Designing a minibinder against a Mesorhizobium DUF6894 protein

A lone cysteine marks the site, in a strand near the end of the target, a DUF6894 family protein from Mesorhizobium sp. ES1-1. The starting 91-residue minibinder pairs its third strand with that strand and lays its second helix against a target helix. All structures and binding outcomes here are computed, not measured.

Target sequence: MARYYFDYFDSEDVPIPDTDGADLPSFHAAKNEAVKALSGLAGDIRLNGRHRVLQFTIRDDGGRELCLVSLQLEVQPL

Starting binder, the first lead: SSPLTREEIEELFREGLEEFSGGDVSVVYIRLTEGRFTLVAELPIPVDGEEIIVTIEITFLDEDDEFDEDDARAMLAALLEVFPSFEEEEQ

The two are predicted to dock like this:
């Protein structure tokens, strides 16, 4: 178990640093949680937008950035 | 342990995404370097004459990084959860 922090970025909103964190069994579990959270947020994004980037930066308890997970949505006309 | 070469990891992602999607997903590129994993895959989802392109990029920052099979399979499983959330129930 280790505590990980998931700082959130949305290209159309202000960044939201994670001050609470979450206790997870491993860094592997932290990567999975970030991708799952991004997929849930992507399903909730407005469909008529031109582009949007959602991102989590995973930090450990010492403040070290371990991983950056991004999901980009782009509307492409026919 | 299950050490994979970078090429083996790239092949695993390409095969997994293509098999899952039935060909609807296009893998643009996969780049694995020491301490960094980048996957760019596109899934076109038709919405009223438009398409939504989903891309995912993961960067793994660790100087002793050995990206093993367990990491690759977990990331692939997580990516596969993204694609159904866009297409499920749209038909």
């Amino acid at each position: 178990m280790a505590r990980y922090y998931f700082d959130y970025f949305d290209s159309e909103d202000v960044p939201i640093p994670d001050t609470d964190g979450a206790d997870l069994p491993s860094f592997h579990a932290a990567k999975n949680e970030a991708v799952k959270a991004l997929s849930g947020l992507a399903g909730d994004i407005r469909l008529n937008g031109r582009h949007r980037v959602l991102q989590f930066t995973i930090r450990d308890d010492g403040g070290r950035e371990l991983c950056l997970v991004s999901l980009q949505l782009e509307v492409q006309p026919l | 342990s299950s050490p994979l070469t970078r090429e083996e990891i790239e092949e695993l992602f390409r095969e997994g995404l293509e098999e899952f999607s039935g060909g609807d997903v296009s893998v643009v590129y996969i780049r694995l370097t020491e301490g960094r994993f980048t996957l760019v895959a596109e899934l076109p989802i038709p919405v009223d004459g438009e398409e939504i392109i989903v891309t995912i990029e993961i960067t793994f920052l660790d100087e002793d990084d050995e990206f093993d099979e367990d990491d690759a399979r977990a990331m692939l499983a997580a990516l596969l959860e993204v694609f159904p959330s866009f297409e499920e129930e749209e038909q």

1. What does S to A at position 85 do? This serine in the binder's second helix has no steady target contact. Result: The variant ranks about level with the current lead and is not kept. Its pose is uncertain, so little can be said about the alanine.

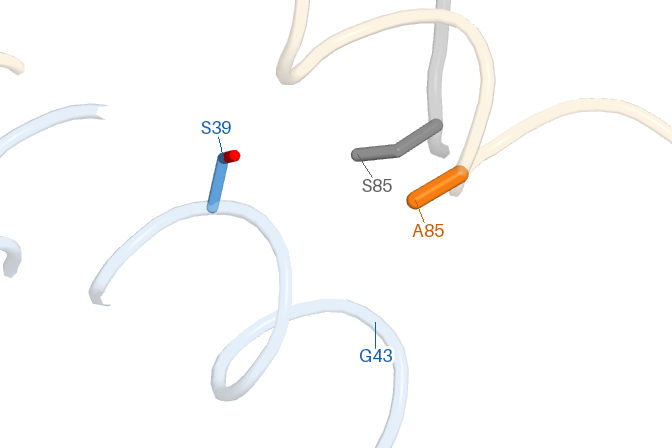
S to A at position 85 near target S39 and G43, with the old side chain gray, the new one orange and target residues blue. The close-ups each come from a single predicted structure, whose polar contacts are dashed; the text goes by what most predictions agree on, which may be fewer bonds.

2. What about E to R at position 50, I to R at 52, S to N at 85 and F to L at 86? Binder E50 grazes target V75, I52 meets target L47, S85 is free, and F86 rests on target L73. Result: The calculation shows no real change, and the current lead stays. The pose shifts: binder R52 reaches target V75 and N85 meets target G43, while R50 has no steady partner and L86 only brushes target L73. Gains and losses may cancel.

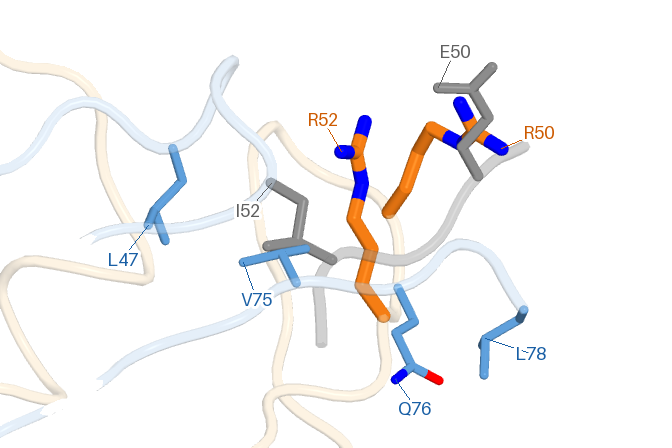
I to R at position 52 and E to R at 50, with target L47, V75, Q76 and L78.

3. Does D to E at position 62 matter? This loop aspartate has no lasting hold on the target. Result: The modelled interaction gets stronger, and the variant becomes the current lead. Binder E62 lies against target R64 and L66 and forms a salt bridge with R64. One extra methylene probably brings the charge within reach.

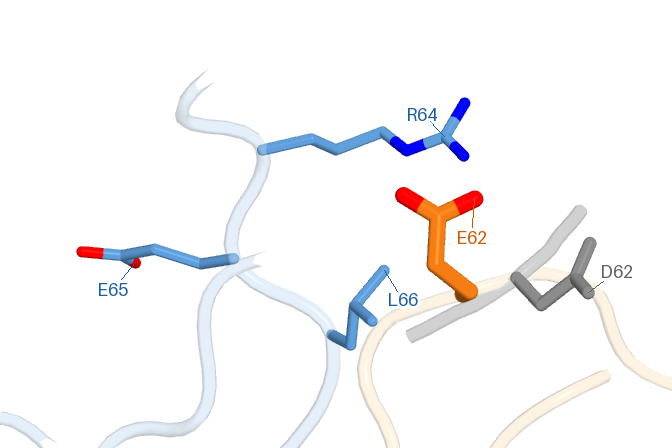
D to E at position 62, with target R64, E65 and L66.

4. How does I to T at position 53 fare? This strand isoleucine makes a backbone hydrogen bond with target E74 and leans on target Q76. Result: The variant ranks lower and is dropped. The backbone bond survives, but the Q76 contact goes, as does that of binder V54 with target L73. In this setting, the smaller side chain seems to cover too little surface.

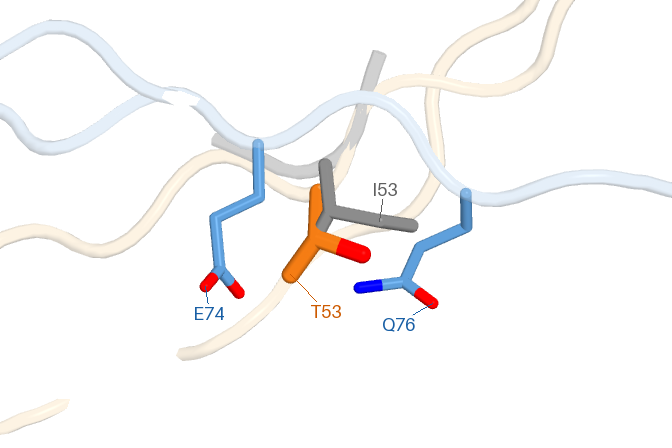
I to T at position 53, with target E74 and Q76.

5. What follows from M to R at position 75? The methionine, in the binder's second helix, rests against target K31. Result: The mutation is strongly disfavored by the calculation and is discarded. No reliable pose emerges, but placing a positive charge beside a lysine is a plausible cause.

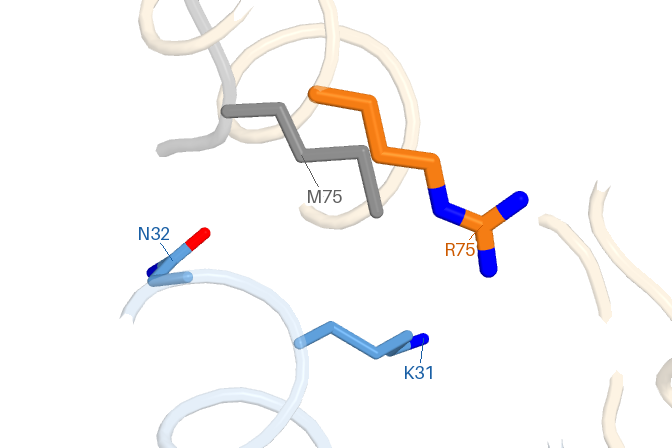
M to R at position 75, with target K31 and N32.

6. And E to L at position 57? This strand glutamate pairs through its backbone with target S70. Result: The mutation is expected to reduce affinity, so the current lead stands. The pose is uncertain, and since leucine could make the same backbone bond, the contacts offer no explanation.

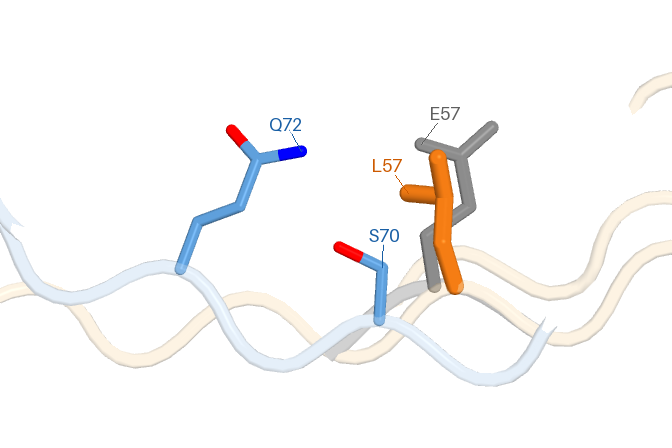
E to L at position 57, with target S70 and Q72.

7. What happens with E to D at position 50, I to T at 52, D to E at 64 and L to I at 79? In the current lead, binder E50 forms a salt bridge with target R50 and touches target V75. Binder I52 meets target L73, L79 meets target V35, and D64 has no steady partner. Result: The modelled interaction gets weaker, and the set is rejected. With no dependable pose, the loss cannot be pinned on one mutation.

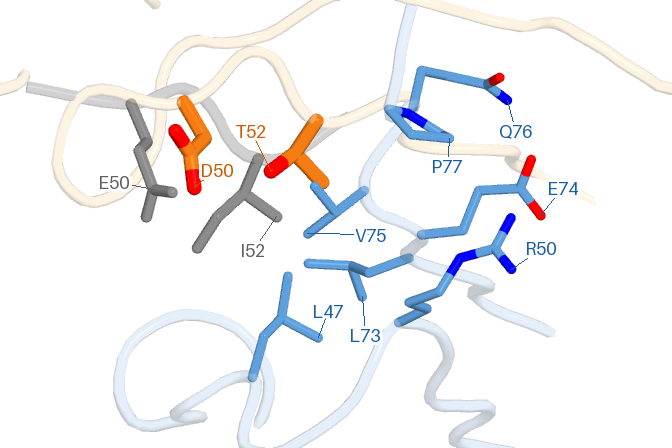
I to T at position 52 and E to D at 50, with target residues including R50, L73 and V75.

8. What comes of I to V at position 58 with S to A at 85? Binder I58 touches target V35 and V69, while S85 is free. Result: The ranking holds about steady, and neither mutation is kept. Binder V58 retains target V69 but loses V35, and A85 finds no partner. A smaller hydrophobic residue appears tolerable at 58.

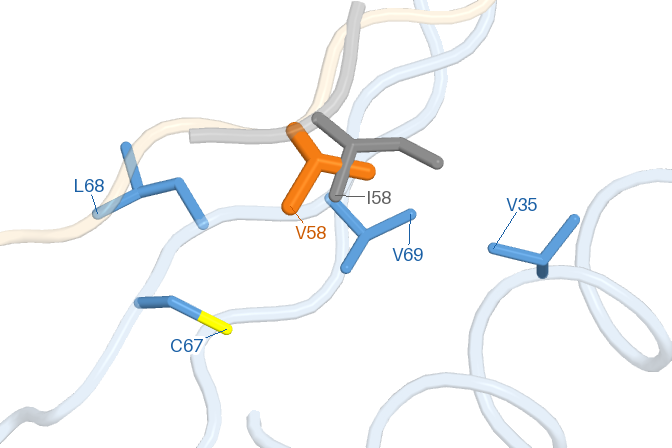
I to V at position 58, with target V35, C67, L68 and V69.

9. How about R to E at position 14, I to T at 53, T to Y at 59 and D to V at 65? Binder I53 and T59 pair by backbone with target E74 and L68, and I53 also touches target Q76. The other two have no steady contact. Result: The calculation disfavors the variant, which is set aside. Its pose is unresolved. Threonine at 53 may contribute, having ranked lower alone.

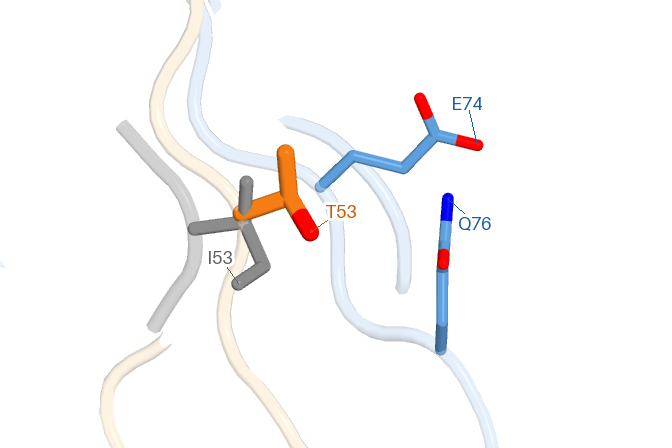
I to T at position 53, with target E74 and Q76.

10. What is the effect of E to L at position 51, I to T at 53, T to Q at 59 and A to L at 78? Binder E51, I53 and T59 pair by backbone with target Q76, E74 and L68. E51 also touches target L78, I53 touches target Q76, and binder A78 skims target N32, V35 and K36. Result: This variant ranks far higher and becomes the current lead. Binder L78 nestles against target V35, L38 and S39, Q59 adds side-chain contact with target L68, and binder G49 gains a backbone bond to target L78. Binder L51 keeps its predecessor's contacts, while T53 loses Q76. Fuller packing and longer strand pairing probably help, though no single mutation can take the credit.

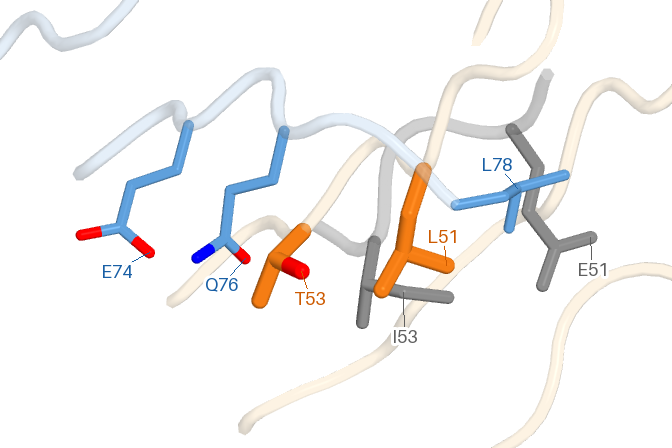
E to L at position 51 and I to T at 53, with target E74, Q76 and L78.

11. What do I to V at position 56 and D to E at 71 bring? Binder I56 lightly touches target S70 and L71, and binder D71 forms a salt bridge with target K31. Result: The modelled interaction gets much weaker, and both are dropped. Binder V56 keeps the light contacts, while E71 keeps the bridge and adds target H28. These contacts do not account for the loss.

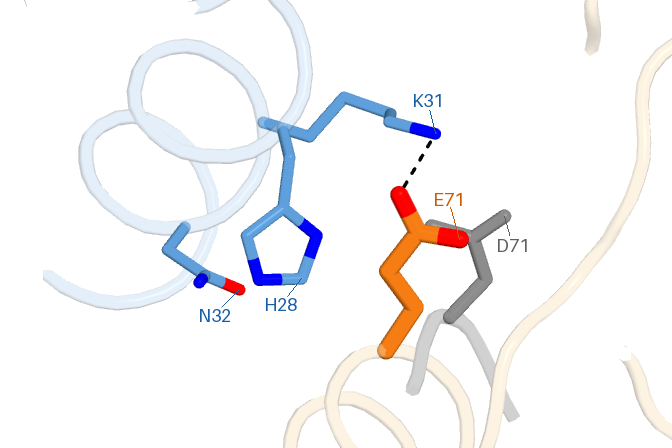
D to E at position 71, with target H28, K31 and N32.

12. What if I to V at position 56 and D to E at 71 come with L to E at 51 and L to P at 61? Beyond the contacts just described, binder L51 meets target Q76 and L78. Binder L61 touches target E65, L66 and L68, with a backbone bond to L66. Result: The set is expected to reduce affinity sharply and is not kept. Binder E51 preserves the contacts at that position, but P61 retains only a touch on target L66. Proline lacks an amide hydrogen, which may explain the missing bond, although the first two mutations already rank far lower without it.

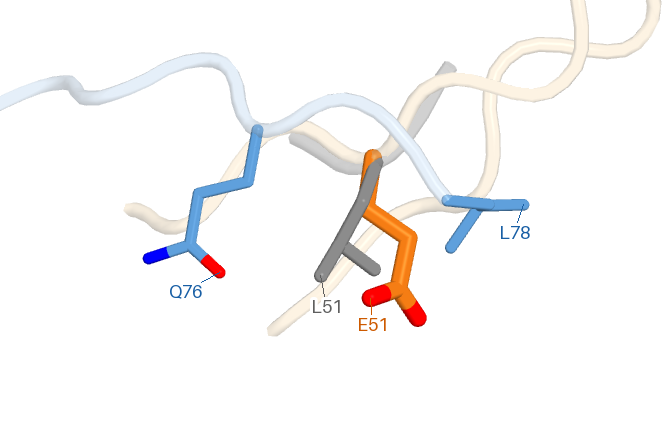
L to E at position 51, with target Q76 and L78.

13. How does the binder's third strand take G to W at position 49, E to F at 50, T to N at 55 and E to T at 57? Binder G49, T55 and E57 pair by backbone with target L78, Q72 and S70. Binder E50 bridges to target R50 and touches target V75. Result: The variant falls far below the current lead and is discarded. All three backbone bonds persist, and binder F50 lies on target V75 and P77 without the salt bridge. That loss could matter, but the cause is unclear.

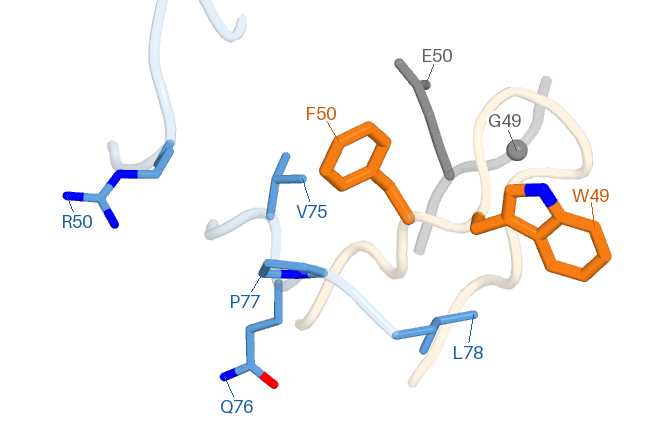
E to F at position 50 and G to W at 49, with target residues including R50, V75, P77 and L78.

14. What about E to Y at position 50, L to M at 51, I to Q at 52 and I to M at 58? Binder E50 engages target R50 and V75, L51 meets target Q76 and L78, I52 grazes target L73 to V75, and I58 touches target V69. Result: Predicted affinity is essentially unchanged, and the current lead remains. Binder Y50 hydrogen-bonds to target R50 and covers V75 and P77. Both methionines keep the old contacts, and Q52 stays marginal. A hydrogen bond, which the phenylalanine side chain cannot make, may substitute for the salt bridge.

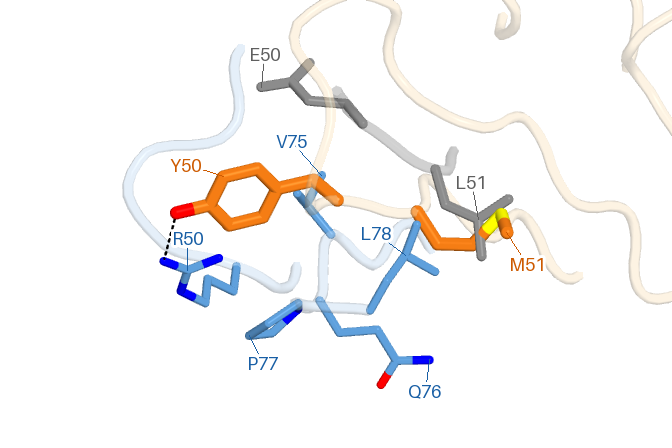
E to Y at position 50 and L to M at 51, with target residues including R50, V75, P77 and L78.

15. Do S to N at position 1 and F to L at 67 make a difference? Neither of these binder loop residues has a steady target contact. Result: The pair is favored by the calculation and carried forward. Binder N1 stays free and L67 just brushes target K31. Elsewhere, binder M75 gains target V35 and binder L78 gains target L71, so the benefit may be indirect.

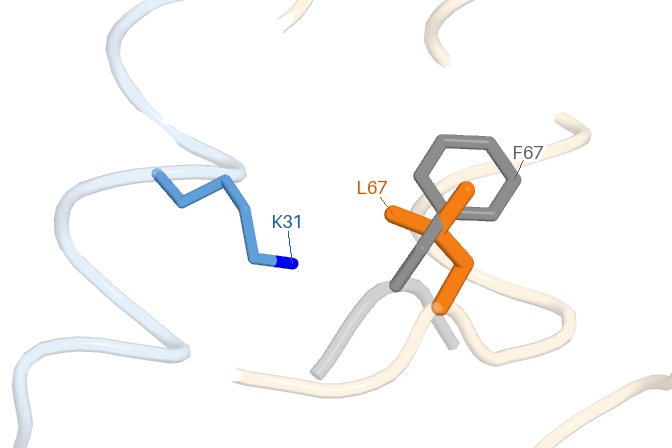
F to L at position 67, with target K31.

16. What happens with E to D at position 63, D to L at 70, A to S at 77 and L to I at 78? Binder E63 touches target F27 and L66, D70 has a backbone hydrogen bond with target N32, and A77 grazes target S39. Binder L78 contacts target L38, S39 and L71, with a backbone hydrogen bond to S39. Result: The variant ranks far lower and is rejected. Binder D63 loses its partners, L70 and I78 lack the hydrogen bonds, and S77 stays peripheral. I78 still fits against the target helix, so the lost loop contacts and bonds are plausible causes.

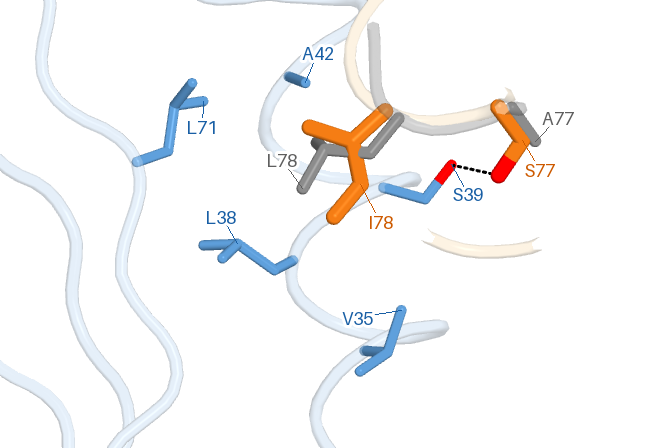
L to I at position 78 and A to S at 77, with target residues including V35, L38, S39 and L71.

The best design is variant 15, which also carries the mutations of variants 3 and 10. It ranks far above the start and has a confidently predicted interface.

Final binder: NSPLTREEIEELFREGLEEFSGGDVSVVYIRLTEGRFTLVAELPIPVDGELITVTIEIQFLEEDDELDEDDARAMLALLLEVFPSFEEEEQ

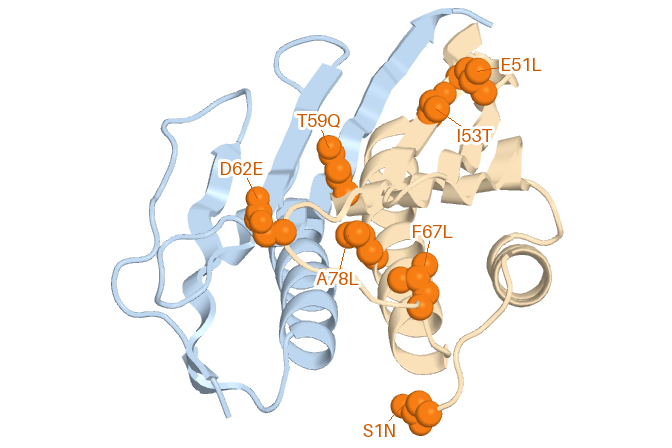
The final complex, with the target pale blue, the binder pale orange and side chains that differ from the start as orange spheres.

What does this target want? The predictions favor a long paired strand, with binder positions 49, 51, 53, 55, 57, 59 and 61 bonding to the target backbone from L78 back to L66. They favor hydrophobic side chains at binder 58, 60 and 61, against target V69, C67 and L68 respectively, and at 75, 78 and 82, against target V35, L38 and L71. Acidic residues suit the target's basic ones: glutamate at binder 62 for R64, the clearest single gain, and aspartates at 65 and 71 for K31.

The calculations argue against arginine at binder 75, leucine at 57, and the pairing of valine at 56 with glutamate at 71. Threonine at 53 is disfavored alone, although the best design carries it. Proline at 61 and aspartate at 63 lose contacts and appear only in combinations that rank far lower.